# Mutating a minibinder against a DUF47 family protein

Target, a DUF47 family protein from a Nitrospinota bacterium: MLSDVVGRLSRFFFPEEVDFFGPMGEMLKLISSGVDLYLDACSKQSLTQEEKERLLDNLKRLEKKGDEILVRVAGGLKRTFTPPYSAMDLRRMFECLDNAVDMLDESAKLVIHSNYRSGFPAFVSEQLEIYRKGIAEAMALPELMADSRANMGKIAATLDLMNAMETAADAVYWRHKKEILAGINAAAEANRLMDYRRGMMDEMILDRMEELLDTLVDMIKTVEDLLIEHA

Starting binder, 83 residues: MMTYDEVAEKLIEIKKKSKRFREELKKARETGKKRDETSLLAAAIVADEDLTISEIRDMKEYLIGGLLSKEEVQELVKKVFEA

Predicted complex (target, then binder):
Amino acid sequence: MLSDVVGRLSRFFFPEEVDFFGPMGEMLKLISSGVDLYLDACSKQSLTQEEKERLLDNLKRLEKKGDEILVRVAGGLKRTFTPPYSAMDLRRMFECLDNAVDMLDESAKLVIHSNYRSGFPAFVSEQLEIYRKGIAEAMALPELMADSRANMGKIAATLDLMNAMETAADAVYWRHKKEILAGINAAAEANRLMDYRRGMMDEMILDRMEELLDTLVDMIKTVEDLLIEHA
Amino acid sequence: MMTYDEVAEKLIEIKKKSKRFREELKKARETGKKRDETSLLAAAIVADEDLTISEIRDMKEYLIGGLLSKEEVQELVKKVFEA
């Protein structure tokens, strides 16, 4: 009670510092929620048209929440003369986080806008499970980065775990890419149009999911850049 | 290899055949995200029952395979939408 009164008076005389790591945590929660929604959809053998539309509506809603966070962060950057980190690097980090939310929506649209599948290919859940683990590790970053000098070792360990996500995801991507391309070539040679169409769509889906990984890797690199500049 | 005009004509035919595709294309243009429009057209090519394997391959090369520049892809998408 008394310390709360002192806190309120302090803000009156010393303007409140803009918080960038709270919004970072909010964005990571949105990404995690989107991955969970997507994985739930992948767990079903088939989806009705209504279930497909519900997934896209839910992902769009998360994307809109991400946009609101970006507006709030941009406003905070304008009002801060001496941010704790480079304004450019902070902006890049939030753009990477927002891109990750966007990429979940875009990848789901690719499957849903086609008529050839009733559900998601199995490799999608395999990739998403790896991404889920990396995002779960990233959940520690906002609190750690709020005091980066004290937490540099823990931040580095977290980034190492997230870089291991990239290695695991690359292995999954290339294994499925090889199988899909072989299937496409076999279907073309046999003039099996339906198998060819399925293979072509699977390749596009796999590649779109790999772009989501690239966005997560870019976020990792941006966090590294923030720490280098702050050191 | 199909010509640019042949690809455009086939895409316009696909658009005319499918009410769902027209509705989704309109939604994609409202986002302003060019990747959405291109992905939708690529999915529509793969889904179309009247295209041969050779036609699917050629049309994909124009949209996402690098046969056209980014600006030329945008012009093709605009042509299909406006027809």

The site is mostly helical. It includes nonpolar target residues such as Leu193, Met200 and Met204, the rings of His113 and Tyr196, and charged residues such as Glu106, Arg197, Glu203 and Arg208. All structures here are computed, so every effect on binding is a prediction rather than a measurement.

Mutations are always in the binder. Each mutant is compared with the parent sequence, the best design up to that point.

## Leucine 40 to alanine, alanine 43 to glutamate, isoleucine 53 to valine

Q: Leu40 grazes target His113, and Ala43 grazes target Leu110, Met201 and Met204. Ile53 packs against target Ala188, Asn191, Leu193 and Tyr196. What happens when all three change?

A: The combination is predicted to be harmful, with no reliable binding pose. Lost nonpolar surface or a charge among methionines could be responsible, but the effects cannot be separated.

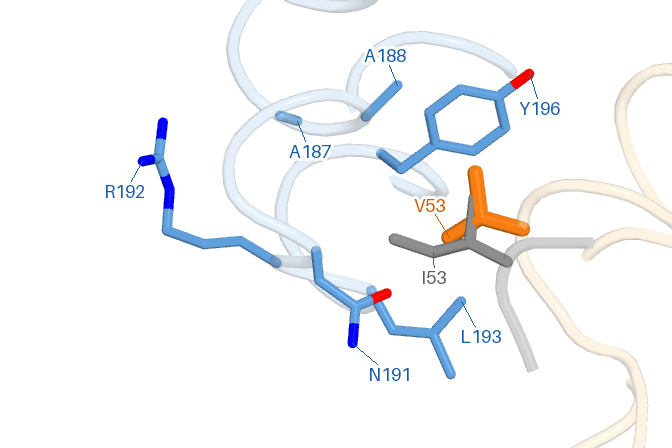
Isoleucine 53 to valine near target Leu193 and Tyr196, with the old side chain gray, the new one orange and target residues blue. Throughout, dashed lines are the polar contacts of just the one model drawn; a bond that most other predictions lack is treated as absent in the text.

## Arginine 20 to histidine, aspartate 36 to histidine, isoleucine 53 to valine

Q: Arg20 brushes target Gln49 and His113. Asp36 forms a salt bridge with target Lys109 but sits near the like-charged Glu106. How do two histidines fare alongside a shortened Ile53?

A: This mutant is predicted to be harmful, and its placement is uncertain. Histidine 36 would remove both an attraction and a repulsion, though no single mutation can be blamed.

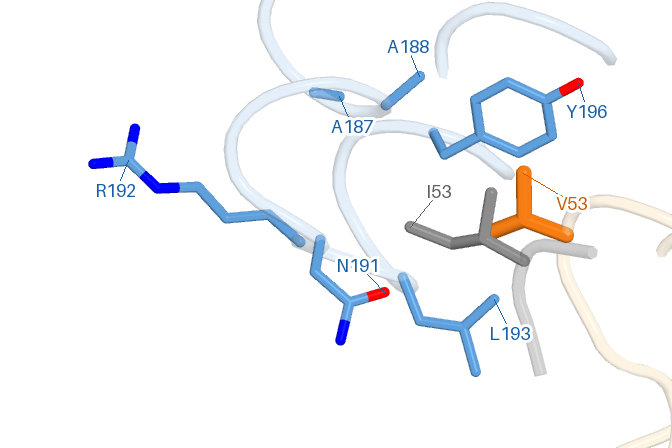
Isoleucine 53 to valine beside target Ala188, Leu193 and Tyr196.

## Leucine 40 to isoleucine

Q: Leu40, in helix 3, lightly touches target His113. Does its branching matter?

A: The swap is predicted to be harmless, though no improvement, so the parent sequence stays. Ile40 keeps the light contact, while binder Ala47 loses a backbone hydrogen bond to target Arg197. So marginal a contact probably accepts either isomer.

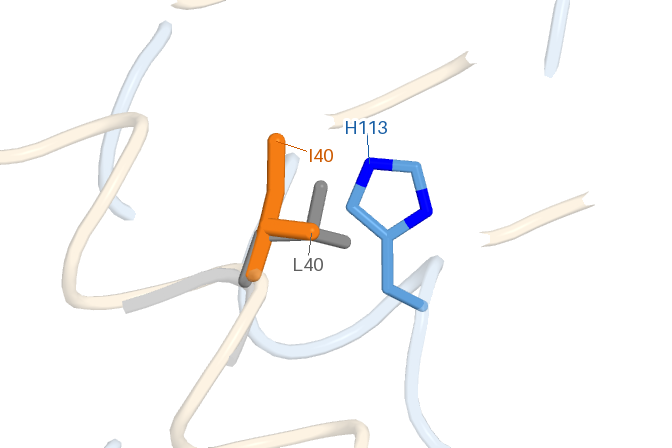
Leucine 40 to isoleucine beside target His113.

## Isoleucine 53 to phenylalanine

Q: Ile53, in helix 4, rests on the target patch around Leu193 and Tyr196. What does an aromatic ring do here?

A: It is predicted to be harmful. No dependable pose emerges, suggesting that being nonpolar is not enough at this position.

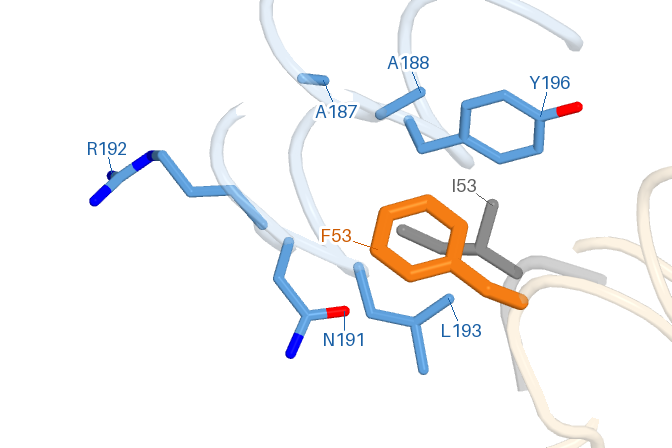
Isoleucine 53 to phenylalanine near target Leu193 and Tyr196.

## Arginine 20 to lysine, glutamate 49 to arginine, arginine 57 to methionine

Q: These residues make only glancing contacts: Arg20 with target Gln49 and His113, Glu49 with target Arg197, and Arg57 with target Ala188 and Tyr196. What does replacing them do?

A: Together the mutations are predicted to be harmful, leaving no convincing complex. Arg49 might repel target Arg197, but it is not tested alone.

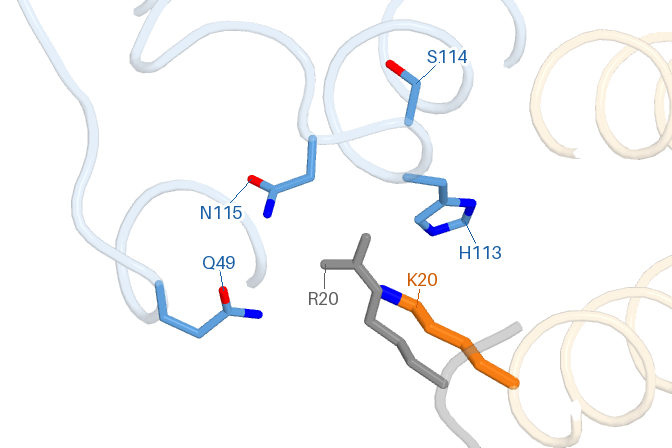
Arginine 20 to lysine near target Gln49 and His113.

## Arginine 35 to glutamine, isoleucine 53 to valine, lysine 60 to arginine

Q: Arg35 pairs with target Glu211 and leans on the like-charged Arg208. Lys60 pairs with target Glu203 and packs on Met200 and Met204. What if both change along with Ile53?

A: The set is predicted to be harmful, and the binder finds no clear pose. Glutamine cannot keep a salt bridge, but the other mutations may matter as much.

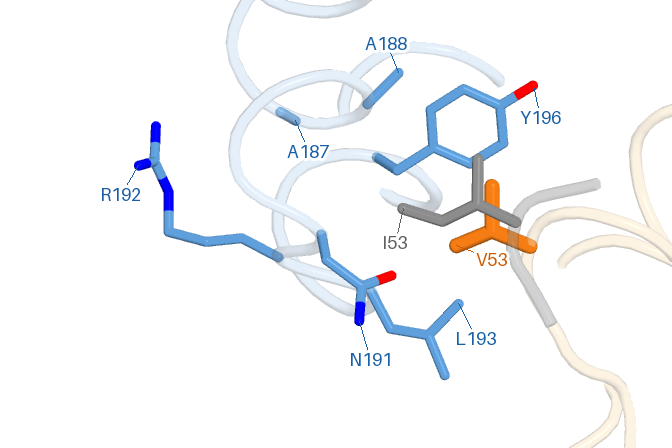
Isoleucine 53 to valine near target Ala188, Asn191 and Tyr196.

## Glutamate 24 to lysine

Q: Glu24, in helix 2, packs against target His113. What follows from reversing its charge?

A: The reversal is predicted to be harmful. With no trustworthy pose, repulsion from nearby target Lys109 is only a possible explanation.

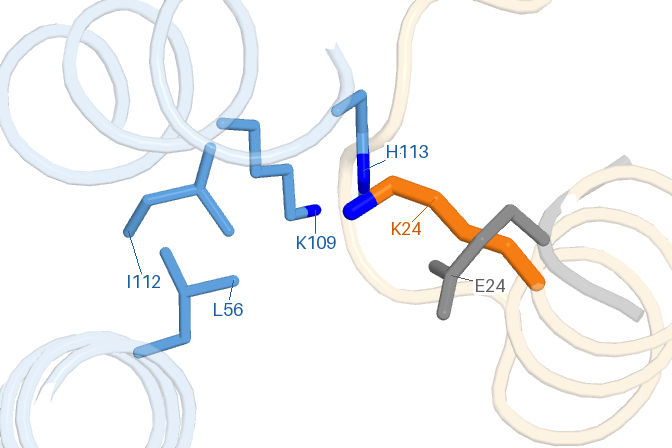
Glutamate 24 to lysine, laid onto the parent's pose, near target Lys109 and His113.

## Isoleucine 53 to valine

Q: Ile53 contacts target Ala188, Asn191, Leu193 and Tyr196. What is the effect of valine by itself?

A: Even alone it is predicted to be harmful, giving no settled pose. Valine is one carbon smaller and may fall short of the patch. This could also account for the earlier mutants containing it, leaving their other mutations unjudged.

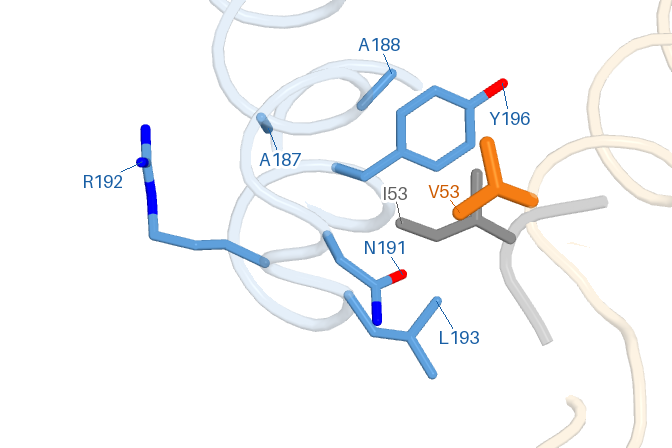
Isoleucine 53 to valine facing target Ala188, Leu193 and Tyr196.

## Isoleucine 56 to tyrosine

Q: Ile56, in helix 4, packs against target Tyr196. How does ring against ring fare?

A: Tyrosine is predicted to be harmful, and the complex is poorly defined. A larger side chain with a polar tip may not suit this nonpolar contact.

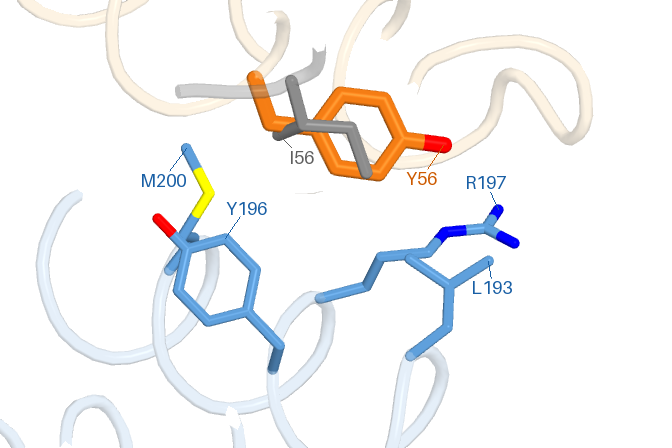
Isoleucine 56 to tyrosine near target Tyr196 and Met200.

## Glutamate 37 to glutamine

Q: Glu37, in helix 3, has no steady target contact. What does neutralizing it do?

A: The mutation is predicted to be helpful, and this mutant becomes the parent sequence. Gln37 makes no steady contact either, so the contacts do not explain the gain.

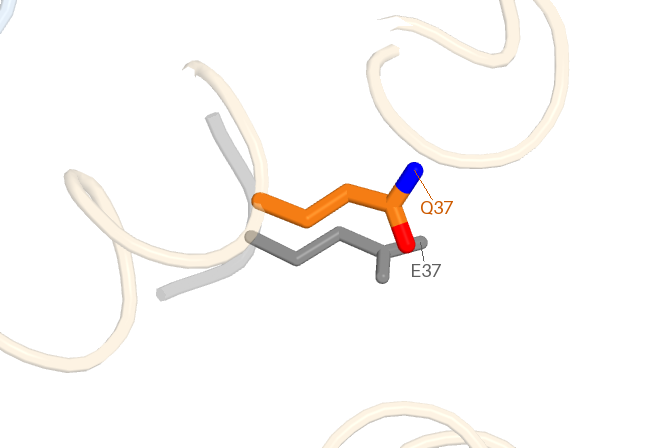
Glutamate 37 to glutamine, with no target residue close enough to draw.

## Arginine 20 to glutamate

Q: Arg20 now skims target Gln49, Ile112 and His113. Does its charge matter?

A: Reversing it is predicted to be harmless, with no gain, and is not kept. Glu20 still brushes target His113, so this position seems too peripheral to demand a particular charge.

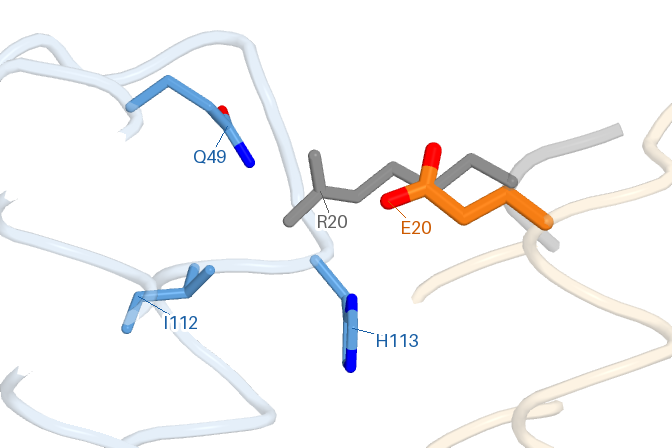
Arginine 20 to glutamate near target Gln49, Ile112 and His113.

## Isoleucine 53 to tryptophan

Q: Ile53 still sits against target Ala188, Asn191, Leu193 and Tyr196. What does the largest side chain do?

A: Tryptophan is predicted to be very helpful and joins the parent sequence. It packs on target Ala188 and Tyr196 and makes a hydrogen bond with the latter that involves the backbone. The pose shifts: binder Lys27 pairs with target Glu106 while nearing Lys109, and binder Arg35 trades a salt bridge to Glu106 for a backbone hydrogen bond with target Arg208. Binder Lys33 loses its bridges to target Glu63 and Asp102.

The new seating may matter more than bulk, given the result for phenylalanine, although that mutant lacks Gln37.

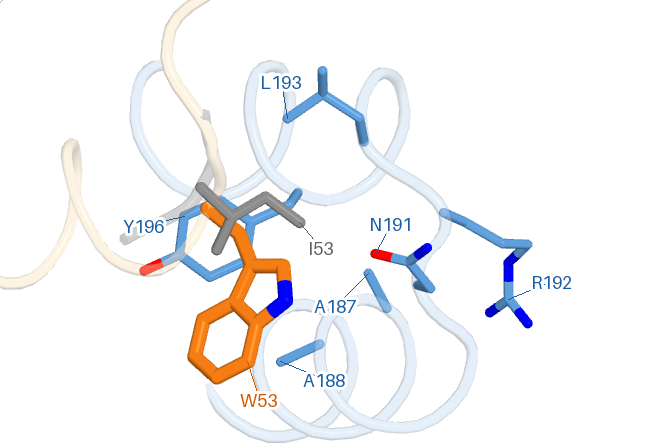
Isoleucine 53 to tryptophan near target Ala188 and Tyr196.

## Lysine 26 to glutamate

Q: Lys26, in helix 2, makes no lasting contact with the target. What happens if it turns negative?

A: The change is predicted to be very harmful, and no credible pose remains. The contacts offer no explanation; an effect on the binder's fold or overall charge is possible.

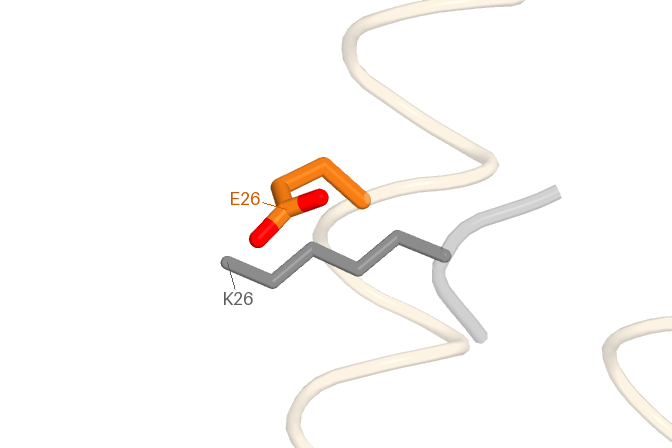
Lysine 26 to glutamate, laid onto the parent's pose, with no target residue close enough to draw.

## Isoleucine 56 to glutamine

Q: Ile56 now packs against target Tyr196, Arg197 and Met200. How does a polar side chain of similar size perform?

A: Glutamine is predicted to be very harmful, with no dependable placement. Taken with the tyrosine result, this suggests that the spot favors a compact hydrocarbon.

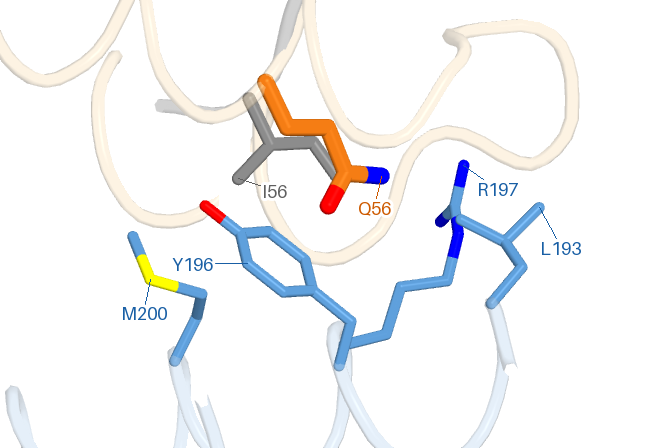
Isoleucine 56 to glutamine, laid onto the parent's pose, near target Tyr196, Arg197 and Met200.

## Leucine 41 to glutamate

Q: Leu41, in helix 3, lies against target Met204. What does a carboxylate do there?

A: It is predicted to be severely harmful, leaving the pose unresolved. Burying a charge against methionine probably costs hydration and offers nothing in return.

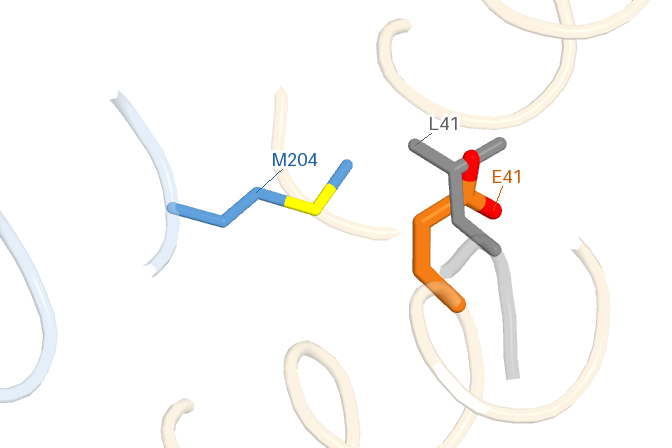
Leucine 41 to glutamate beside target Met204.

## Arginine 35 to leucine

Q: Arg35 now packs on target Met103 and has a backbone hydrogen bond with target Arg208. How does leucine compare?

A: This mutant is predicted to be very harmful. Leu35 has no steady contact, binder Lys27 loses target Glu106, and binder Ser39 loses its hydrogen bond to target Arg208. Binder Asp36 gains a salt bridge to Arg208 and Trp53 reaches target Leu193, apparently without compensating. Arginine's reach and polar tip may hold this end in place.

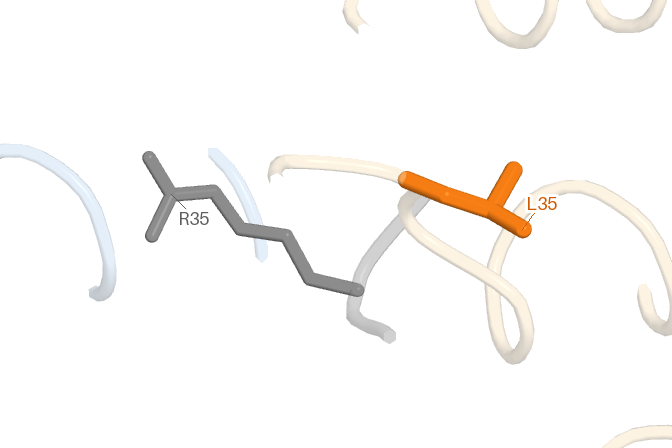
Arginine 35 to leucine, with the old binder laid onto the new pose and no target residue close enough to draw.

## Glutamate 13 to lysine, arginine 29 to leucine, tryptophan 53 to isoleucine

Q: Glu13 and Arg29 have no steady target contacts, while Trp53 engages target Ala188 and Tyr196. What is the combined effect?

A: The trio is predicted to be helpful, and all three enter the parent sequence. Lys13 and Leu29 make no steady contacts. Ile53 again covers target Ala188, Asn191, Leu193 and Tyr196, while binder Leu51 loses a backbone hydrogen bond to target Arg197. No one mutation earns the credit, but tryptophan is evidently dispensable in this background.

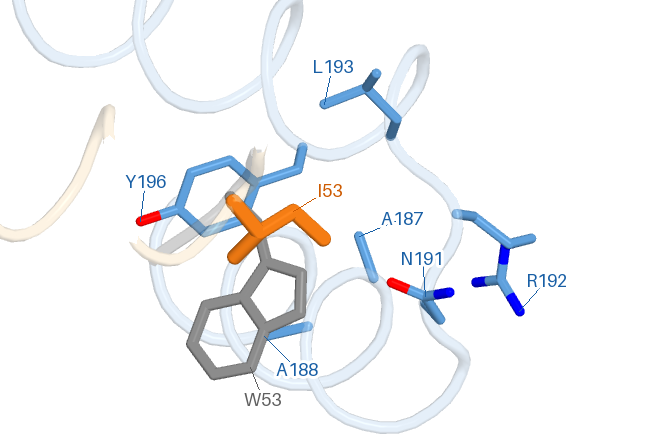
Tryptophan 53 to isoleucine near target Ala188, Asn191, Leu193 and Tyr196.

## Lysine 27 to alanine

Q: Lys27 forms a salt bridge with target Glu106. What does removing it do?

A: The loss is predicted to be harmless but brings no gain, so lysine stays. Ala27 makes no steady contact, while binder Arg35 now packs on Glu106 and may partly compensate.

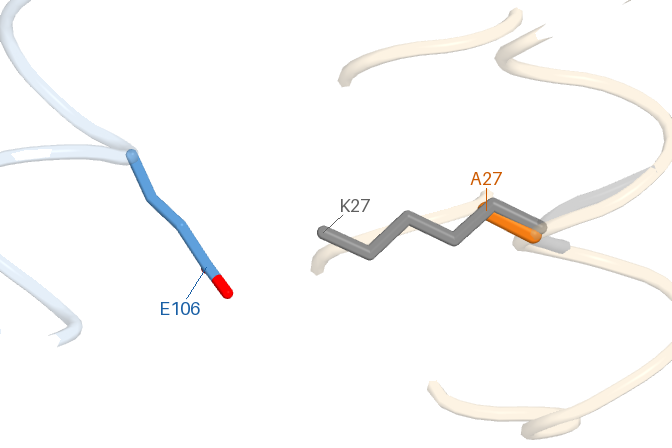
Lysine 27 to alanine near target Glu106.

## The final design

The best design overall carries glutamate 13 to lysine, arginine 29 to leucine and glutamate 37 to glutamine. It has a confidently modelled interface and is predicted to be far better than the start.

Final binder: MMTYDEVAEKLIKIKKKSKRFREELKKALETGKKRDQTSLLAAAIVADEDLTISEIRDMKEYLIGGLLSKEEVQELVKKVFEA

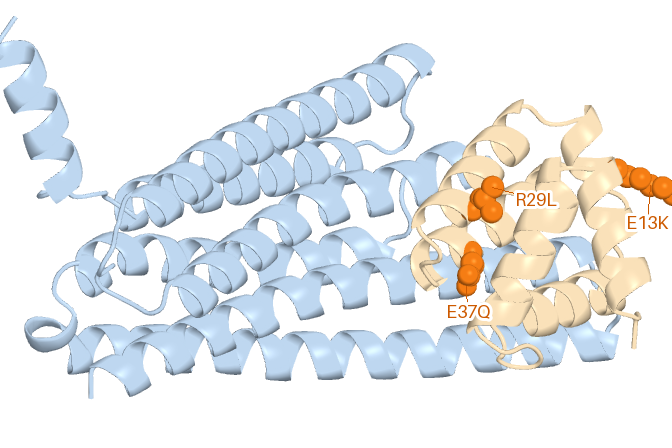
The final complex, with the target pale blue, the binder pale orange and side chains that differ from the start as orange spheres.

## What this target wants

The predictions favor a nonpolar core: binder Leu41 against target Met204, Ile56 against target Tyr196 and Met200, and isoleucine or tryptophan at 53, depending on background, against target Ala188 and Tyr196. Binder Ala42 and Ile45 extend the packing to target Met201.

Polar contacts surround this core. Binder Arg35 and Ser39 engage target Arg208, Lys60 pairs with target Glu203, and Ile45 and Asp48 make backbone hydrogen bonds with target Arg197. Of these, only Arg35 is tested alone, and it is strongly preferred over leucine. Binder positions 20, 27 and 40 tolerate the single mutations tried.

The predictions disfavor glutamate at binder position 41, tyrosine or glutamine at 56, valine or phenylalanine at 53, and charge reversal at 24 or 26. They also favor attention to residues outside the interface, since none of the retained mutations steadily touches the target.